Nanobody design against a VapC family toxin

The target is a VapC family toxin from a type II toxin-antitoxin system of the Terrabacteria group. The site is a mostly helical surface where small and hydrophobic side chains lie among charged and polar ones.

Target sequence: MIVDTSAVMSILLEEPGYQDLAREIAAEQSYISAATVVELSAVAMRRLPPYGHRDCTRVLQALNVKVLPFTDEQANLAARAYQEYVKGSGHPAALNLGDVYSYAAAMDMDQRLAFVGEDFTHTDVRY

Starting nanobody sequence: QVQLQESGGGLVQAGSSLRLACAATGSTISDWIVGWYRQAPGKQRGMVAIITPDGSTNYADSVKGRFTISRDNAKNTVYLQMNSLKPEDTATYYCHAVDLENLGRDLDKAGYWGQGTQVTVSS

Predicted structure:
């Protein structure tokens, strides 16, 4: 499965259901986009100082999540998704810039997305 | 203190079977995610098999159909049954265990590695 920033942050913050989410991620080979790693690090550094980046890395390693390169094809998918789903477009998904990195990886790899919240449920991503 | 002890490695001929065991002390691992990883000389460490507390399993493509991970909670032990061994399975095999209760709160106590056991498969 492809792992979104929201899934990793839910685990780090121990939000309800985080253990089930961790089990699901570990139960198959999971990936995170290299672009999502940058977003995740920025969020975790802000929300969980001073060790936010290290803690993200440790969670990804503990759950055997591999980093995927962010490719030109994924950039095209992300750019199109941003135009369709962006917050302010009127679309109920209301995705932000970071969300389209995870969306693009999921669509390019034809894999389901691990996330928390409602926004992705309004897109054509599998979950 | 949690410790993982691997056993069951050795030198075998291609086509043979081995059973690795990862025995835990210092905590019960029945609710933990446990996996086997391997590292050959000059290679990065790679996942071989993972078992979750609910019994779900995940295998590397190179071992599917040949290897089986299992859990014996009464013995606090996880096994890797390795059938139809090939020379390319030659590696040091490591047990890794993840305590989900500590995964978000105390990451230094969330993951543990064993010392490793050598498996060598001759042609």
């Amino acid at each position: 499965m492809i792992v979104d920033t929201s899934a990793v942050m839910s685990i780090l913050l121990e939000e309800p259901g985080y253990q089930d989410l961790a089990r699901e991620i570990a139960a198959e080979q999971s990936y995170i986009s290299a672009a999502t790693v940058v977003e995740l690090s920025a969020v975790a550094m802000r929300r969980l100082p001073p060790y936010g980046h290290r803690d993200c890395t440790r969670v990804l390693q503990a759950l055997n999540v591999k980093v995927l390169p962010f490719t030109d094809e994924q950039a095209n998918l992300a750019a199109r998704a941003y135009q369709e789903y962006v917050k302010g477009s009127g679309h109920p998904a209301a995705l932000n810039l970071g969300d389209v990195y995870s969306y693009a990886a999921a669509m390019d790899m034809d894999q389901r997305l691990a996330f928390v919240g409602e926004d992705f449920t309004h897109t054509d991503v599998r979950y | 203190q949690v410790q993982l002890q691997e056993s069951g490695g050795g030198l075998v001929q291609a086509g043979s079977s081995l059973r690795l065991a990862c025995a835990a002390t210092g905590s019960t691992i029945s609710d933990w995610i446990v996996g086997w990883y391997r590292q050959a000389p000059g290679k990065q460490r790679g996942m071989v098999a993972i078992i979750t507390p609910d019994g779900s399993t995940n295998y590397a493509d190179s071992v599917k159909g040949r290897f089986t991970i299992s859990r014996d909670n009464a013995k606090n032990t996880v096994y890797l049954q390795m059938n139809s061994l090939k020379p390319e399975d030659t590696a040091t095999y490591y047990c890794h265990a993840v305590d989900l209760e500590n995964l978000g709160r105390d990451l230094d106590k969330a993951g543990y590695w064993g010392q490793g056991t050598q498996v060598t498969v001759s042609s």

Nothing here is measured: structures and outcomes alike are computed predictions. Numbering is sequential along each chain and follows no antibody scheme. Each variant is made from the template, meaning the best design so far, and compared with it.

In the starting design, Ile33 of the binder's CDR1 rests on target Ala26, and CDR2 meets target Arg23, Ala27, Glu28 and Asn64. In CDR3, His96 and Val98 sit on target Ala62, while the leucines at 100, 103 and 107 spread over the helices. Binder Arg105 and Asp108 form salt bridges with target Glu14 and Arg58, respectively.

The first variant pairs N58K in CDR2 with G104R in CDR3. Binder Asn58 hydrogen-bonds to the backbone of target Ala26 and Glu28 and lies against Ala27 and Glu28, while Gly104 only grazes target Ile11, Leu12 and Glu14. The binder with both swaps is a stronger predicted hit and becomes the template. Lys58 rests on target Glu28, and Arg104 on target Glu14 and Tyr18. The pose shifts, so that framework Tyr37 takes over target Asn64 from binder Met47 and Ile50 and hydrogen-bonds to it. Positive side chains beside glutamates may help, but neither swap can be credited separately.

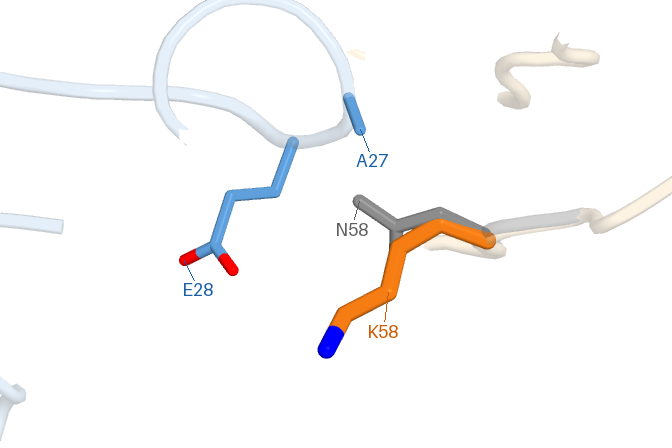
N58K near target Ala27 and Glu28, with the old binder laid onto the new pose, the old side chain gray, the new one orange and target residues blue. The close-ups each come from a single predicted structure, whose polar contacts are dashed; some don't hold up in repeat predictions, and the text doesn't count them.

G111R replaces a CDR3 glycine that just brushes target Ala62. If this swap goes ahead, the template is expected to be the better binder by far. Arg111 hydrogen-bonds to target Gln61 and contacts Ala62, but binder His96 loses its hydrogen bond to the backbone of that alanine. A side chain here may disturb how closely the base of CDR3 sits on the helix.

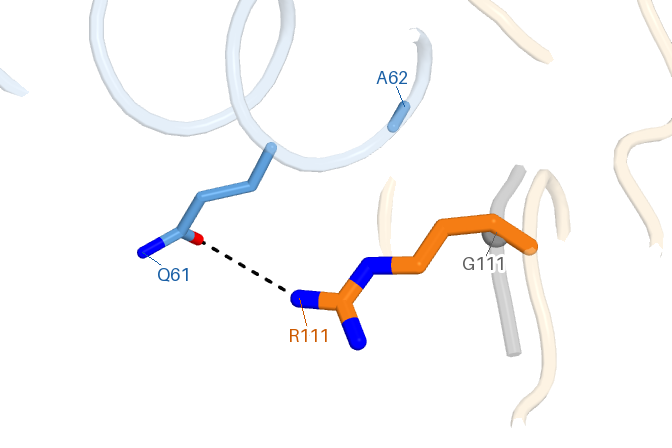
G111R with target Gln61 and Ala62.

L103Q and D108A come together in CDR3, where Leu103 touches target Leu63 and Asp108 forms a salt bridge with target Arg58. In the model, this variant behaves as a severely compromised binder. Gln103 finds no lasting contact, although Ala108 still touches target Arg58. Binder Leu107 also comes away from target Asp55 and Arg58, and binder Arg104 from target Glu14. Trading a hydrophobic side chain for a polar amide plausibly unsettles the loop, though the alanine may contribute.

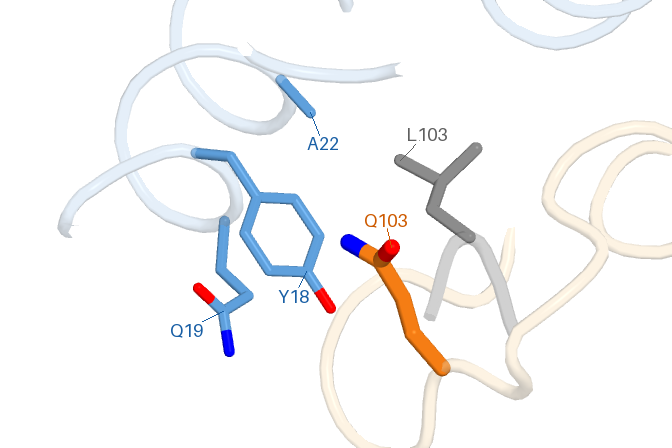
L103Q near target Tyr18, Gln19 and Ala22, with the old binder laid onto the new pose.

K58Q and G111D alter the CDR2 lysine lying on target Glu28 and the CDR3 glycine beside target Ala62. This set of swaps is predicted to underperform the template by a wide margin. Gln58 hydrogen-bonds to the backbone of target Ala26, Glu28 and Gln29, and Asp111 pairs with target Arg58. However, the pose moves, separating binder Tyr37 from target Asn64 and breaking the backbone hydrogen bond from binder Arg45 to target Lys66. The new polar contacts apparently do not pay for the lost framework ones. Either swap could be responsible, although the result agrees with a need for glycine at 111.

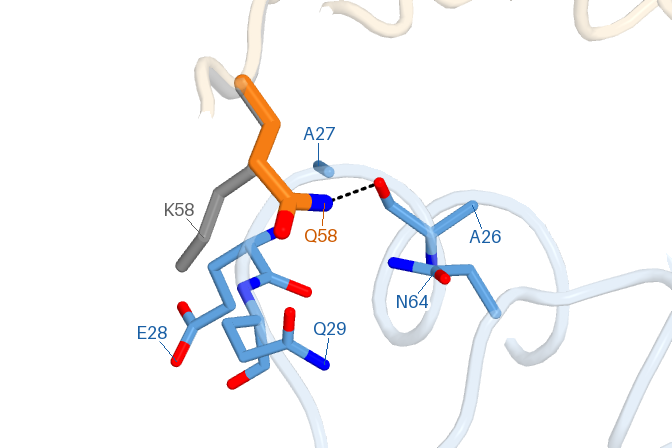
K58Q with target Ala26, Ala27, Glu28, Gln29 and Asn64, the old binder overlaid on the new pose.

L100D puts an acid in place of the CDR3 leucine that lies against target Ala22 and Arg23. Computed binding after the swap is much weaker. Asp100 makes a salt bridge with target Arg23 but no longer touches Ala22, and the hydrogen bond between binder Tyr37 and target Asn64 disappears. The patch seems to want a hydrophobic partner. A carboxylate is costly to take out of water, and a neighboring arginine does not necessarily repay that cost.

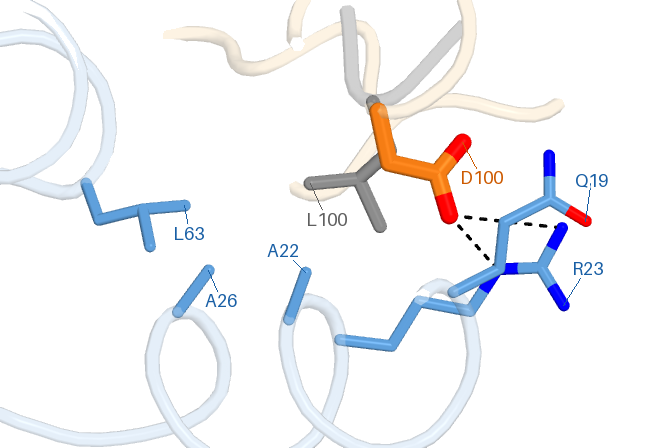
L100D among target Gln19, Ala22, Arg23, Ala26 and Leu63.

D106L and D108G remove two CDR3 acids, of which Asp106 has no stable target contact and Asp108 pairs with target Arg58. Against the template, the variant roughly ties on predicted affinity and is not carried forward. Gly108 makes no lasting contact, and binder Leu107 leaves target Asp55, Arg58 and Val59. Meanwhile, the backbone of Leu106 hydrogen-bonds to target Arg58, and binder Arg104 gains a salt bridge with target Glu14. Gains and losses may cancel. Since Asp108 can be spared here, L103Q looks the likelier cause of the earlier loss with D108A.

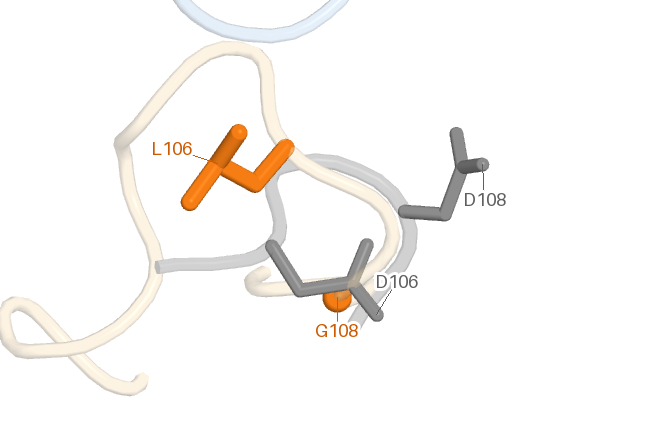
D106L and D108G, with the old binder laid onto the new pose and no target residue near enough to draw.

L100I changes only the branching of the CDR3 side chain on target Ala22 and Arg23. The binder with this swap is modelled as a stronger hit, so the template now carries N58K, L100I and G104R. Ile100 keeps those contacts and adds target Gln19, while binder Glu101 gains a salt bridge with target Arg23. Isoleucine is still hydrophobic but branches nearer the backbone, which probably fits this face of the helix better.

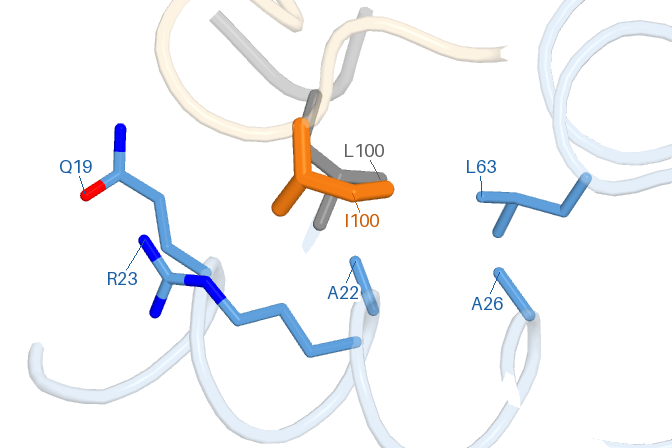
L100I among target Gln19, Ala22, Arg23, Ala26 and Leu63.

T52V and K58N both fall in CDR2, where Thr52 touches target Ala27 and Lys58 touches target Glu28. If the pair goes ahead, the template is predicted to remain the better binder. Val52 still rests on target Ala27, and Asn58 exchanges the Glu28 contact for a hydrogen bond to the Ala27 backbone. Valine has nearly the shape of threonine but lacks its hydroxyl. Losing that group could matter, but this variant cannot separate the two swaps.

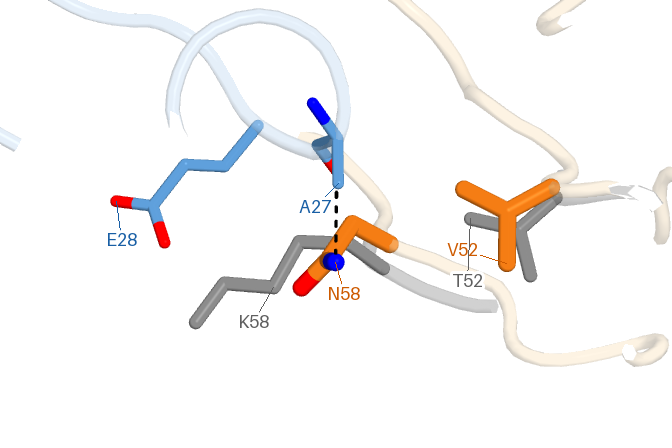
K58N and T52V with target Ala27 and Glu28.

V98F places an aromatic ring at the CDR3 position that sits on target Ala62. The variant behaves as a badly compromised binder in the prediction. Phe98 also reaches target Ala26 and Leu63, but binder His96 loses its hydrogen bond to target Ala62, and binder Ile100 and Glu101 lose their hold on target Arg23. The ring likely acts as a wedge, touching more of the target while displacing its neighbors.

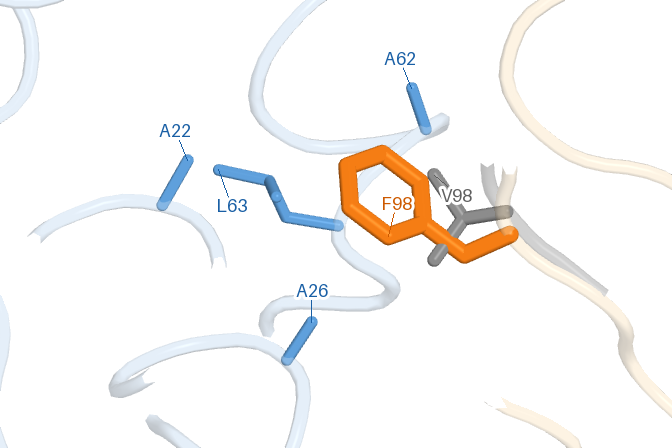
V98F with target Ala22, Ala26, Ala62 and Leu63.

I50L and I100M replace two isoleucines, one in CDR2 on target Ala27 and Glu28, the other in CDR3 on target Gln19, Ala22 and Arg23. The computed standing of this set is far below the template. Leu50 retains only target Glu28, and Met100 trades target Gln19 for Ala26. The binder's His96 hydrogen bond and Glu101 salt bridge both vanish. As both swaps remain hydrophobic, shape is the probable issue, although the share of each is unknown.

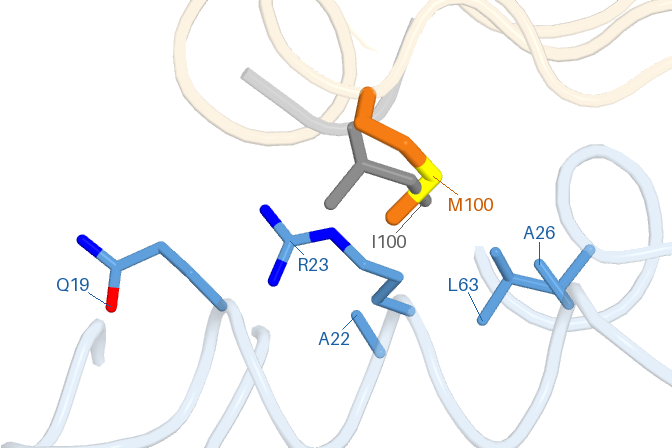
I100M among target Gln19, Ala22, Arg23, Ala26 and Leu63.

E101L changes the CDR3 glutamate whose side chain pairs with target Arg23 and whose backbone hydrogen-bonds to target Gln19. Predicted binding after the swap is about the same, and the template stays. Leu101 keeps the backbone bond without the salt bridge. This suggests that the benefit of L100I owes more to the isoleucine's fit than to the charge pair that accompanies it.

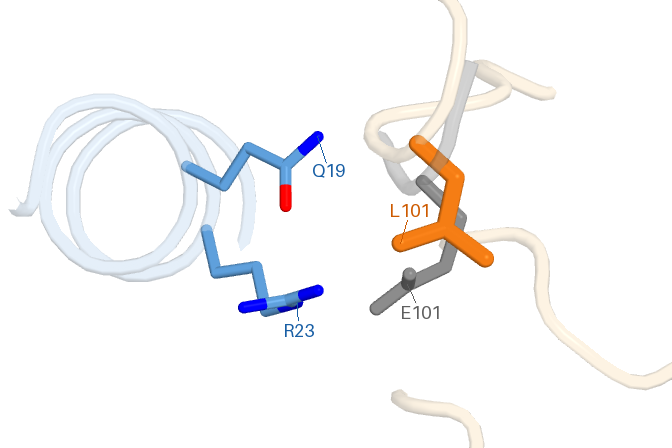
E101L with target Gln19 and Arg23.

L107M puts a more flexible chain in place of the CDR3 leucine lying across target Asp55, Arg58 and Val59. Against the template, this variant is about level on modelled affinity and is not adopted. Met107 holds target Arg58 and Val59 but lets go of Asp55, a contact that appears to count for little.

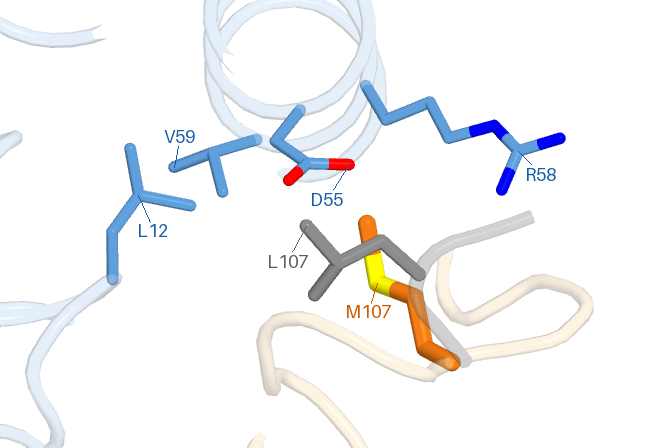
L107M with target Leu12, Asp55, Arg58 and Val59.

L107I moves the branch point of that same leucine on target Asp55, Arg58 and Val59. The resulting binder is predicted to be a comparable hit, leaving the template unchanged. Like methionine, Ile107 keeps target Arg58 and Val59. The leucine-to-isoleucine swap that helps at binder position 100 is neutral here, perhaps because this surface needs only loosely fitted hydrophobic cover.

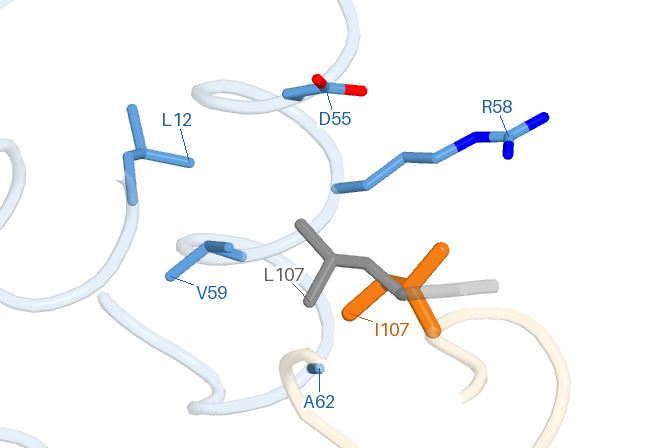
L107I with target Leu12, Asp55, Arg58, Val59 and Ala62.

V98L adds a single carbon to the CDR3 valine on target Ala62. Should it go ahead, the template is expected to be much the better binder. Leu98 touches target Ala62 and Leu63 with no evident loss elsewhere, so the contacts do not explain the drop. Taken with V98F, it suggests that the space suits nothing much larger than valine.

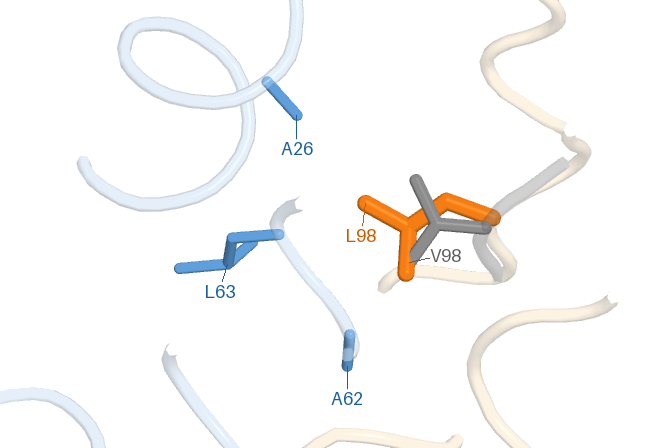
V98L with target Ala26, Ala62 and Leu63.

E101A trims the CDR3 glutamate that pairs with target Arg23 and bonds through its backbone to target Gln19. The variant behaves in the model as roughly equivalent to the template, which is retained. Ala101 preserves the backbone hydrogen bond. With glutamate, leucine and alanine faring alike, the side chain seems unimportant, as is common when water competes for a salt bridge.

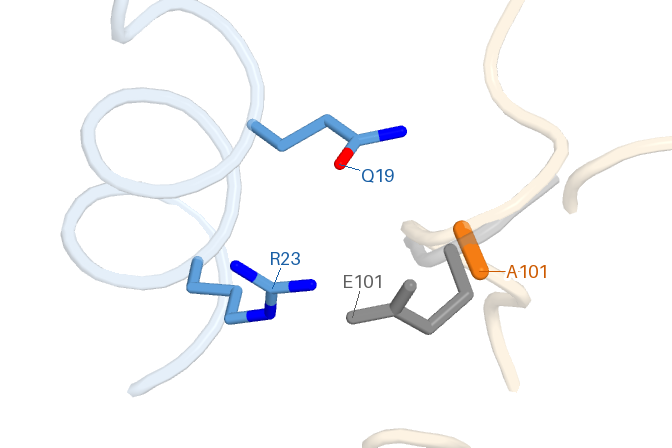
E101A with target Gln19 and Arg23.

I50V shortens the CDR2 isoleucine that meets target Ala27 and Glu28. Computed binding is essentially unchanged, and the swap is not kept. Val50 touches only target Ala27, but framework Met47 picks up target Glu28 and makes a backbone hydrogen bond to target Gln29. The methionine may be making up for the smaller side chain.

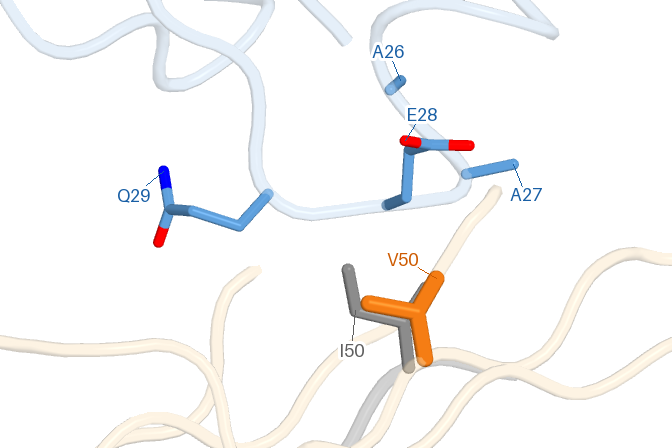
I50V with target Ala26, Ala27, Glu28 and Gln29.

K58N and D106L change the CDR2 lysine on target Glu28 and a CDR3 aspartate with no settled target contact. Against the template, the variant about ties on expected affinity and is not taken up. Asn58 hydrogen-bonds to the backbone of target Ala27, and Leu106 finds no steady partner. Unless the swaps offset each other, lysine is not essential at 58. That points tentatively to G104R for the first variant's gain, and to T52V for the loss seen when it accompanies K58N.

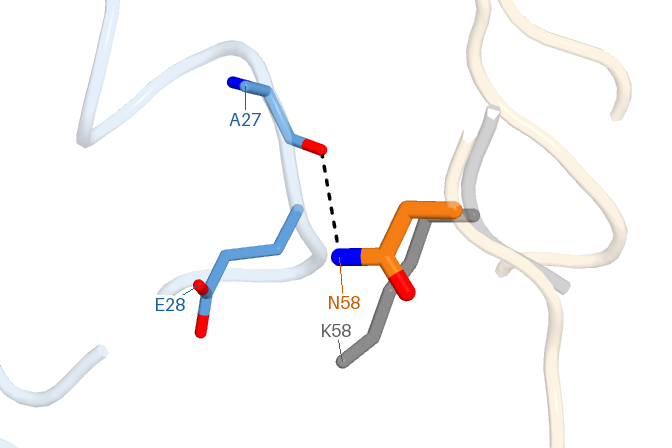
K58N with target Ala27 and Glu28.

The best design overall carries N58K, L100I and G104R. It is predicted to bind far better than the starting nanobody, and its interface is modelled with confidence.

Final sequence: QVQLQESGGGLVQAGSSLRLACAATGSTISDWIVGWYRQAPGKQRGMVAIITPDGSTKYADSVKGRFTISRDNAKNTVYLQMNSLKPEDTATYYCHAVDIENLRRDLDKAGYWGQGTQVTVSS

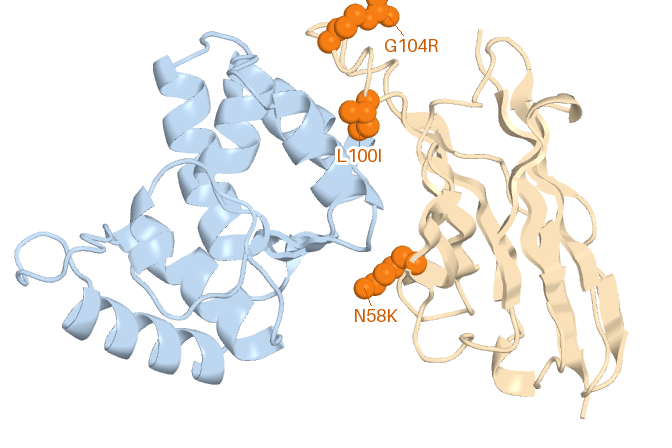
The whole final complex, with the target pale blue, the binder pale orange and the side chains changed by N58K, L100I and G104R as orange spheres.

The predictions favor a close hydrophobic fit between CDR3 and the target's helices. The clearest preferences are valine at binder position 98, against target Ala62, and isoleucine at 100, against target Gln19, Ala22 and Arg23. They also favor keeping Gly111 and the hydrogen bond from binder His96 to the target's Ala62 backbone. Binder Leu103 and Arg104 are worth retaining on weaker evidence, since neither is changed alone and neither is a steady contact in the final complex.

Around that core, the favored pose sets binder Ile33 on target Arg23 and Ala26, binder Thr52 and an isoleucine or valine at 50 on target Ala27, framework Tyr37 and Trp113 on target Asn64, and framework Arg45 by target Lys66. Other binder positions allow more freedom: 107 accepts leucine, isoleucine or methionine over target Arg58 and Val59, 101 appears to work through its backbone, and 58 seems to take lysine or asparagine. The predictions argue against extra bulk at 98, an acid at 100, a charged side chain at 111 and, less certainly, a polar one at 103. On this target, they do not favor an added salt bridge or hydrogen bond that comes at the expense of the existing fit.